A tyrosine stands out on the helical face of the target, a cation-binding protein from a Rhodospirillaceae bacterium, at a site that mixes nonpolar and charged side chains. All structures and changes in binding described here were computed, and none was tested experimentally.

Target sequence: MYLDSKIAQLLHDEHQRTVDLMNRLEEAVTGRQTKTAPANDDAATTALLADMNAELQATTGHHFNFEEDNIFPALTAIGDVAIPYILRQEHDLLRNLSEYLLPVVEKARANGFTAESWAEFCELALELVERQISHIQKEEMGLLPTLSGLFEDDRDGELVMLYAEAS

Starting minibinder, 83 residues: VEDKREIKKKVKKFKKLFEEFKAKKTAKIMASPKSDPEKRAELDYHWAVLAGKAGLSEYGIKLIEKDIDEELKRLGLGGVFNN

Here is the predicted structure of the unmutated complex.
């Protein structure tokens, strides 16, 4: 998708990376035979867990904070209260889910999975996939298209710089 | 600060729009070849648009959350995110 706003395009590009990771995650936890944990040295699992560790921290920290501090207030200011309210509630749910999932990922990266931790990971991972895909779709439908009319070019450029600095 | 009478009028307006949406749009969305989370996202987006058309504040949105939950349950989507 091409967007007229530079900050909207940047957020869209990040959404695409998150969706791609969510698709890899879903395939990993639904494509395995039932309850068998992957081998500790499985290269695809190692790469997936490293990407998840980075994504969960970046998304629930910088990405959500940026939207809540700079994007959502601008919608509220023009009278759109419902969309930013819904998205903020979803941010809180995703933050909570990430708080449970991150320690599972970190332990698996260090020590591999047990049958128990694999089952816990799969359950949390599937919930994450479903919530993130739904959340990102709402932002793609109801948030990003409005940003081109919301910020003048100077402010749009400032937001891009602000996002890059806080990373 | 909204008074209670204004909030009730806006909630009533939302409920009318919500019933019209159920009658005209919900079945088409549910029949689409999308996953349940994708259907939930499309419905949630449209419901948020209806809340905005009704002029609901955050407090007003909380008052209609039960109606949204009931509709999700009716559609078999209530368990998509709830664990």
């Amino acid at each position: 998708m091409y967007l007229d706003s530079k900050i909207a395009q940047l957020l869209h590009d990040e959404h695409q990376r998150t969706v791609d990771l969510m698709n890899r995650l879903e395939e990993a936890v639904t494509g395995r035979q039932t309850k068998t944990a992957p081998a500790n040295d499985d290269a695809a699992t190692t790469a997936l867990l490293a990407d998840m560790n980075a994504e969960l921290q970046a998304t629930t920290g910088h990405h959500f904070n940026f939207e809540e501090d700079n994007i959502f207030p601008a919608l509220t200011a023009i009278g759109d209260v419902a969309i930013p309210y819904i998205l903020r509630q979803e941010h809180d749910l995703l933050r909570n889910l990430s708080e449970y999932l991150l320690p599972v990922v970190e332990k698996a990266r260090a020590n591999g999975f047990t049958a128990e931790s694999w089952a816990e990971f799969c359950e949390l991972a599937l919930e994450l996939v479903e919530r993130q895909i739904s959340h990102i779709q709402k932002e793609e439908m109801g948030l990003l298209p409005t940003l081109s009319g919301l910020f003048e070019d100077d402010r749009d450029g400032e937001l891009v710089m602000l996002y890059a600095e806080a990373s | 600060v909204e008074d209670k009478r204004e909030i009730k009028k806006k909630v009533k307006k939302f409920k009318k729009l919500f019933e019209e949406f159920k009658a005209k749009k919900t079945a088409k969305i549910m029949a689409s070849p999308k996953s349940d989370p994708e259907k939930r996202a499309e419905l949630d987006y449209h419901w948020a648009v209806l809340a905005g058309k009704a002029g609901l504040s955050e407090y007003g949105i909380k008052l209609i959350e039960k109606d949204i939950d009931e509709e999700l349950k009716r559609l078999g989507l209530g368990g998509v995110f709830n664990n």

That tyrosine, target Y85, met E58, I61 and E65 of the binder's helix 3. Binder helix 2 lay across target I83 and the stretch from E130 to G142, and F81 in the binder's C-terminal loop rested against target E130, R131 and S134.

## Mutant 1: G78L

The G78L swap in the C-terminal loop gave a predicted loss against the starting design. The glycine had made no lasting target contact, and the mutant could not be placed reliably, so contacts did not explain the result.

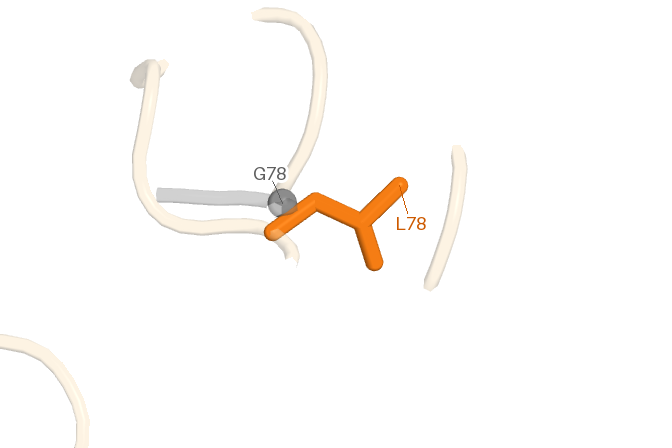
G78L laid onto the earlier pose, with the old side chain gray and the new one orange; target residues, blue in the close-ups, are too distant to appear here. Here and below, any dashes link polar atoms that lie close in one sampled model; a bond that most other predictions lack is treated as absent in the text.

## Mutant 2: E65D

With E65D in helix 3, the binder was predicted to bind more weakly. E65 had hydrogen-bonded to target Y85. Aspartate keeps the charge but is one carbon shorter and may have fallen short of the tyrosine, although there was no dependable pose to confirm this.

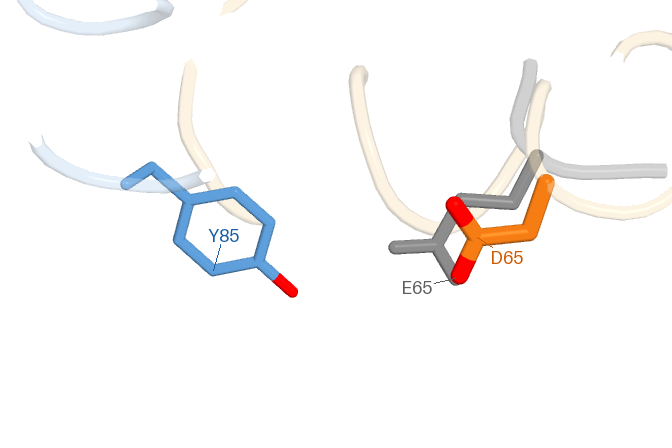
E65D with target Y85.

## Mutant 3: L56V

L56V, in the loop before helix 3, brought a predicted loss. The leucine had only grazed target V81, and the mutant's position on the target was uncertain, leaving the cause unresolved.

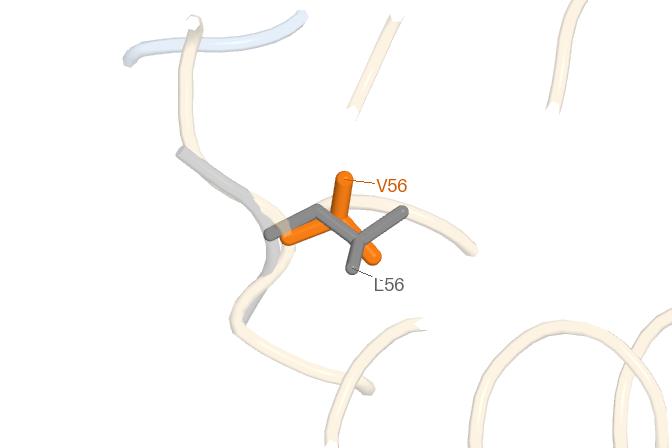
L56V, with no target residue near enough to draw.

## Mutant 4: L56F

The L56F mutant was predicted to bind more weakly, and it yielded no trustworthy pose. Since both a smaller and a larger side chain fared worse, leucine may have suited the binder's own fold here. The starting design remained the running best.

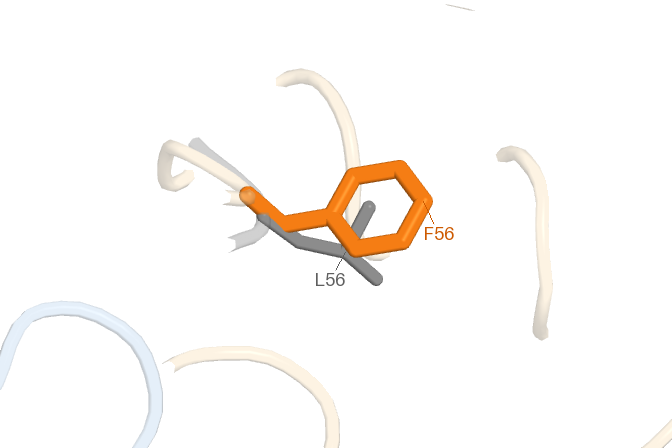
L56F, with no target residue in drawing range.

## Mutant 5: R40Q

R40Q in helix 2 produced a large predicted gain and became the running best. Both side chains only brushed target S134 and K138, so the benefit plausibly came from removing a positive charge near that lysine. The interface also shifted. Binder P37 added contacts with target I133 and S134, the backbone of binder G79 hydrogen-bonded to target R131, and binder F81 gave up its packing against target E130, R131 and S134.

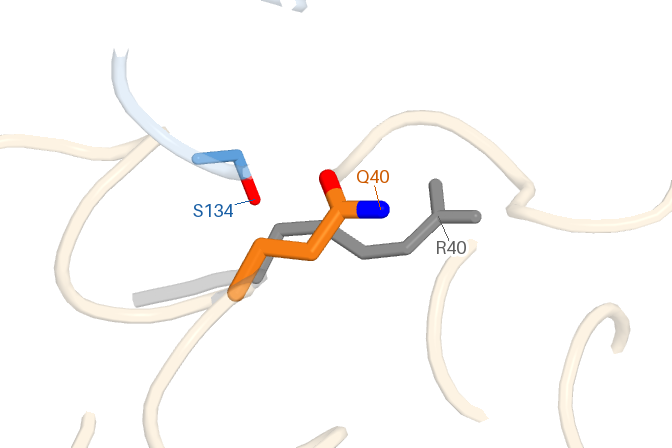
R40Q with target S134.

## Mutant 6: A51I

Adding A51I in helix 2 gave a predicted gain, and the swap was kept. Alanine had scarcely reached target A82, whereas isoleucine sat against it, and binder I61 lost its own contact there. The larger nonpolar side chain probably covered this small hydrophobic patch better.

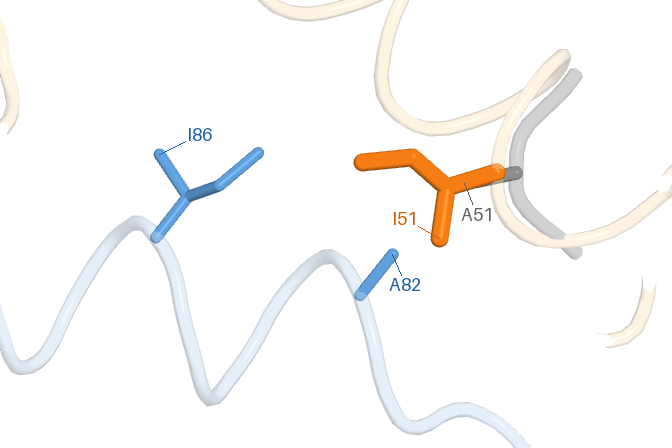
A51I with target A82 and I86.

## Mutant 7: G78L

Made on the design carrying Q40 and I51, the G78L mutant was predicted to bind more tightly and became the running best. Where glycine had no stable contact, leucine lay against target R131, whose long side chain offers some nonpolar surface. The same swap had been unfavorable in the starting design. The shift in loop contacts that accompanied R40Q may have put position 78 where a leucine could be useful.

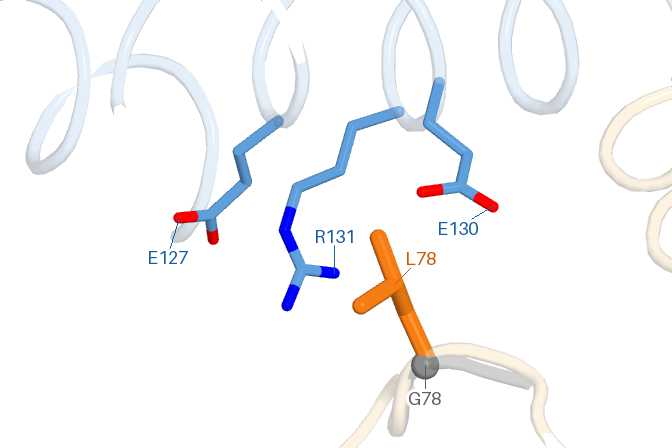
G78L with target E127, E130 and R131.

## Mutant 8: L78H and V80W

Together, the loop swaps L78H and V80W caused a large predicted loss. Histidine stayed against target R131 and hydrogen-bonded to it and to E130. Tryptophan pressed on target I86, where valine had only skimmed I86, Q89, E90 and L93. Binder Q40 gained contact with target S134, but binder E65 lost its packing with target Y85, and binder G79 its backbone bond to R131. The new hydrogen bonds apparently could not offset the disturbance, and neither swap could be blamed alone.

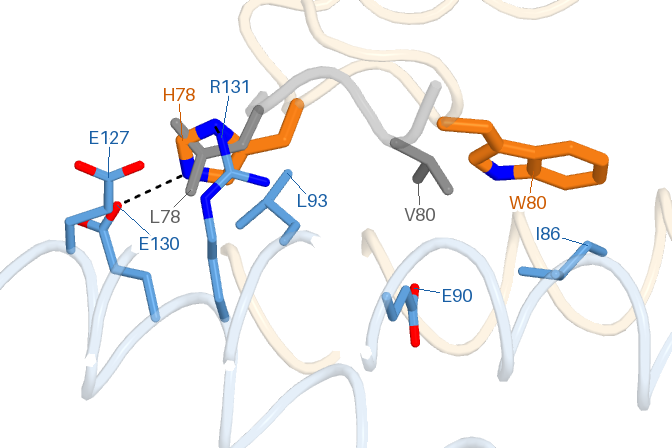
L78H and V80W with target I86, E90, L93, E127, E130 and R131.

## Mutant 9: V80Y

V80Y alone was predicted to bind much more weakly. The tyrosine engaged target I86 and E90, while binder Y45 lost contact with target I83. A bulky ring at position 80 may have pushed helix 2 out of place, and crowding would also fit the tryptophan mutant. Valine was retained.

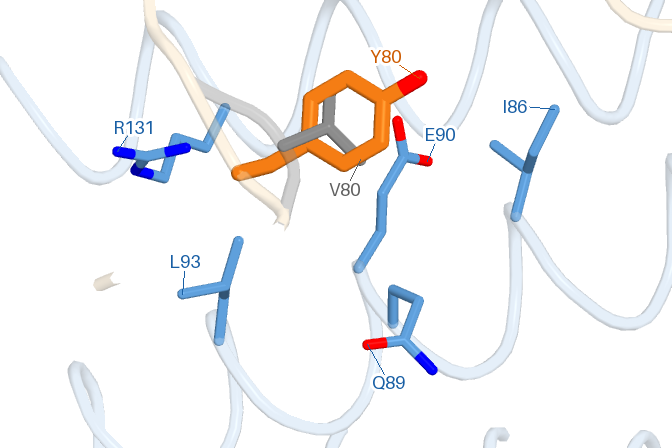
V80Y with target I86, Q89, E90, L93 and R131.

## Mutant 10: D36K and G79F

Combining D36K in helix 2 with G79F in the loop gave a predicted gain, and both swaps entered the running best. F79 preserved the backbone hydrogen bond to target R131 and added a nonpolar contact with target L93. K36 just reached target E130, whereas aspartate had had no steady partner. The added hydrophobic contact, the more complementary charge or both could have helped, as the swaps were not tested separately.

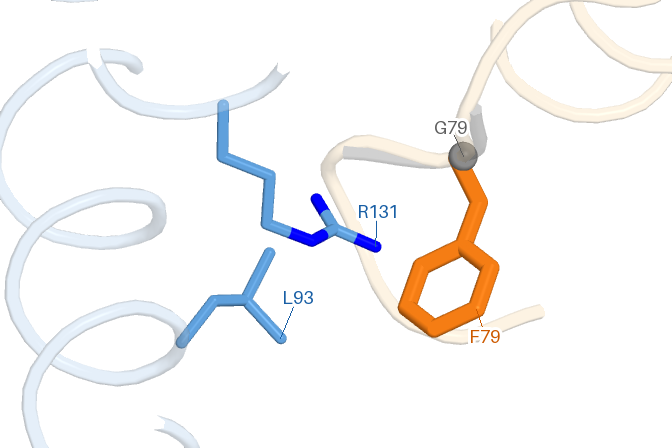
G79F with target L93 and R131.

## Mutant 11: Q40R

Restoring arginine with Q40R led to a large predicted loss. Glutamine had lightly touched target S134, while arginine put its positive charge close to target K138. The backbones of binder P37 and A41 gained hydrogen bonds to S134, but the loop's contacts suffered: L78 left target R131, F79 moved from target L93 to E130, and F81 lost a contact it had by then made with target Y85. Both directions of this swap were thus consistent with repulsion from K138.

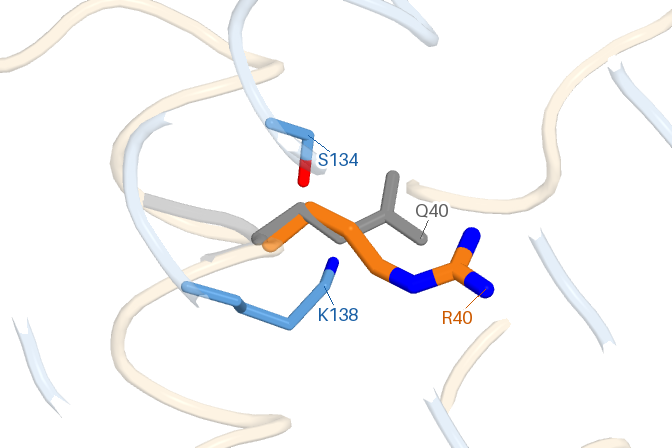
Q40R with target S134 and K138.

## Mutant 12: E42F and Y45G

The helix 2 pair E42F and Y45G was predicted to bind far more weakly. F42 settled against target M141, which glutamate had only grazed, but glycine replaced none of the contacts Y45 had made with target I83, M141 and G142. Losing that ring, and placing flexible glycine in a helix, offered a likely explanation, although neither swap was isolated.

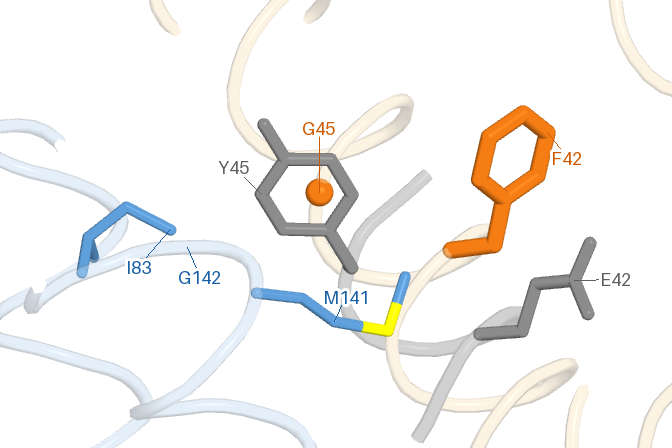
Y45G and E42F with target I83, M141 and G142.

## Mutant 13: F81L

A predicted loss followed the loop swap F81L. Leucine met the same target residues as phenylalanine, Y85, I86 and Q89, but binder F79 came away from target L93. The larger, flat ring may have filled this spot better and helped to position the neighboring loop residues.

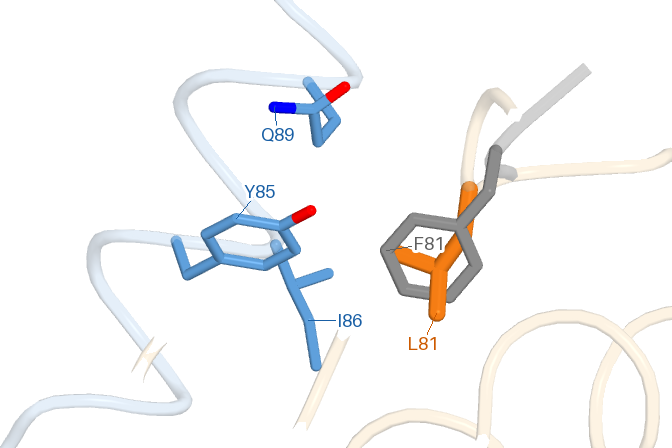
F81L with target Y85, I86 and Q89.

## Mutant 14: K62E

K62E in helix 3 left predicted binding essentially unchanged and was not carried forward. Lysine and glutamate each made only glancing contact with target Y85, suggesting that charge mattered little at this peripheral position.

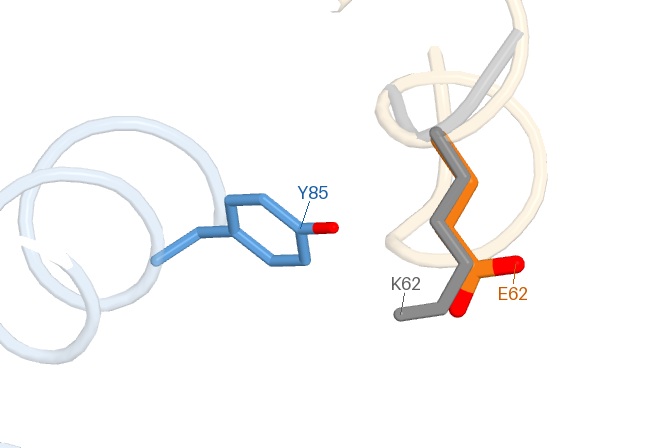
K62E with target Y85.

## Mutant 15: F79Y

The loop mutant F79Y was predicted to bind about as tightly as the running best, which kept phenylalanine. Tyrosine retained both the contact with target L93 and the backbone bond to target R131, so its hydroxyl appeared to add little.

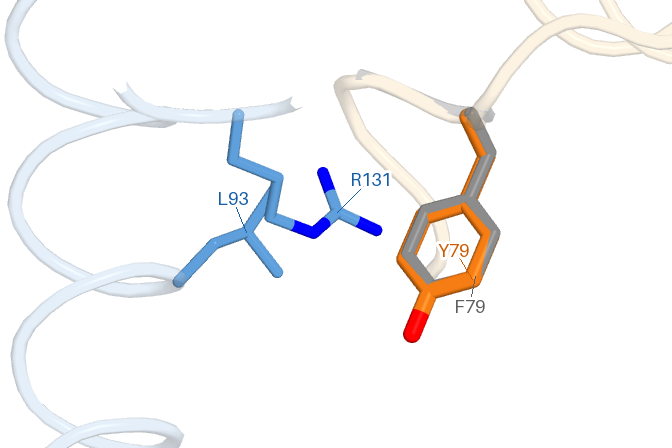
F79Y with target L93 and R131.

## Mutant 16: E42R and S57F

E42R in helix 2, with S57F in the loop before helix 3, gave a large predicted loss. The original residues had only brushed target M141 and V81, respectively. The mutant adopted a different pose, with R42 against target Y2 and F57 against target D80 and A82. These contacts therefore belonged to another, apparently poorer arrangement, and the roles of the two swaps could not be separated.

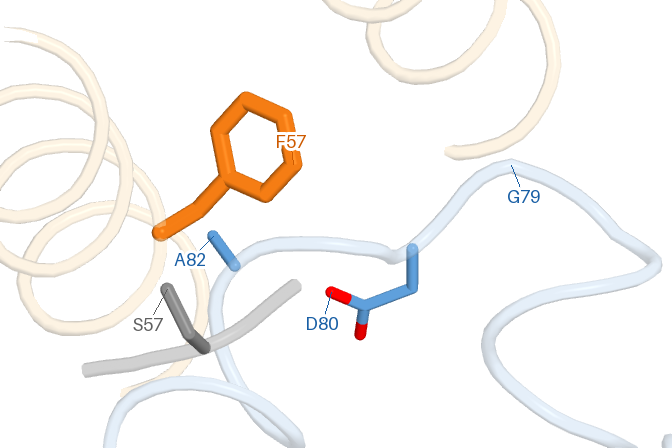
S57F with target G79, D80 and A82, with the old binder laid onto the new pose.

## The best design and what the target favored

The best design was mutant 10, which carried D36K, R40Q, A51I, G78L and G79F. It was predicted to bind far more tightly than the start, with a confidently modelled interface.

Final sequence: VEDKREIKKKVKKFKKLFEEFKAKKTAKIMASPKSKPEKQAELDYHWAVLIGKAGLSEYGIKLIEKDIDEELKRLGLLFVFNN

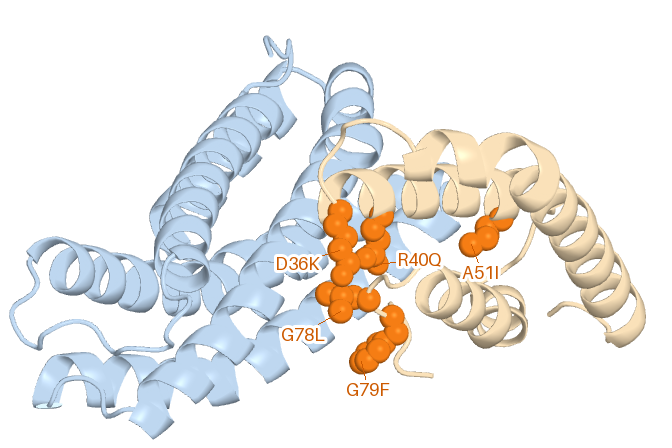
The whole final complex, with the target pale blue, the binder pale orange and the side chains that differ from the start as orange spheres.

The predictions favored an interface carried by two binder helices and the C-terminal loop. On helix 2, compact P37 and A41 fitted along the target helix around S134, D44 formed a salt bridge with target K138, and aromatic Y45 spanned target I83, M141 and G142. Nonpolar A48 and I51 covered target I83 and A82, and position 40 did best as neutral glutamine. On helix 3, E58, I61 and E65 surrounded target Y85, with the reach of glutamate preferred at 65.

In the loop, the favored design had leucine at 78 against target R131 once Q40 and I51 were present, either phenylalanine or tyrosine at 79 against target L93, small valine at 80, and phenylalanine at 81 against target Y85, I86 and Q89. The predictions argued against arginine at 40 near target K138, a bulky ring at 80, and valine or phenylalanine in place of L56. On the evidence of paired swaps only, they also disfavored removing the Y45 ring or combining E42R with S57F.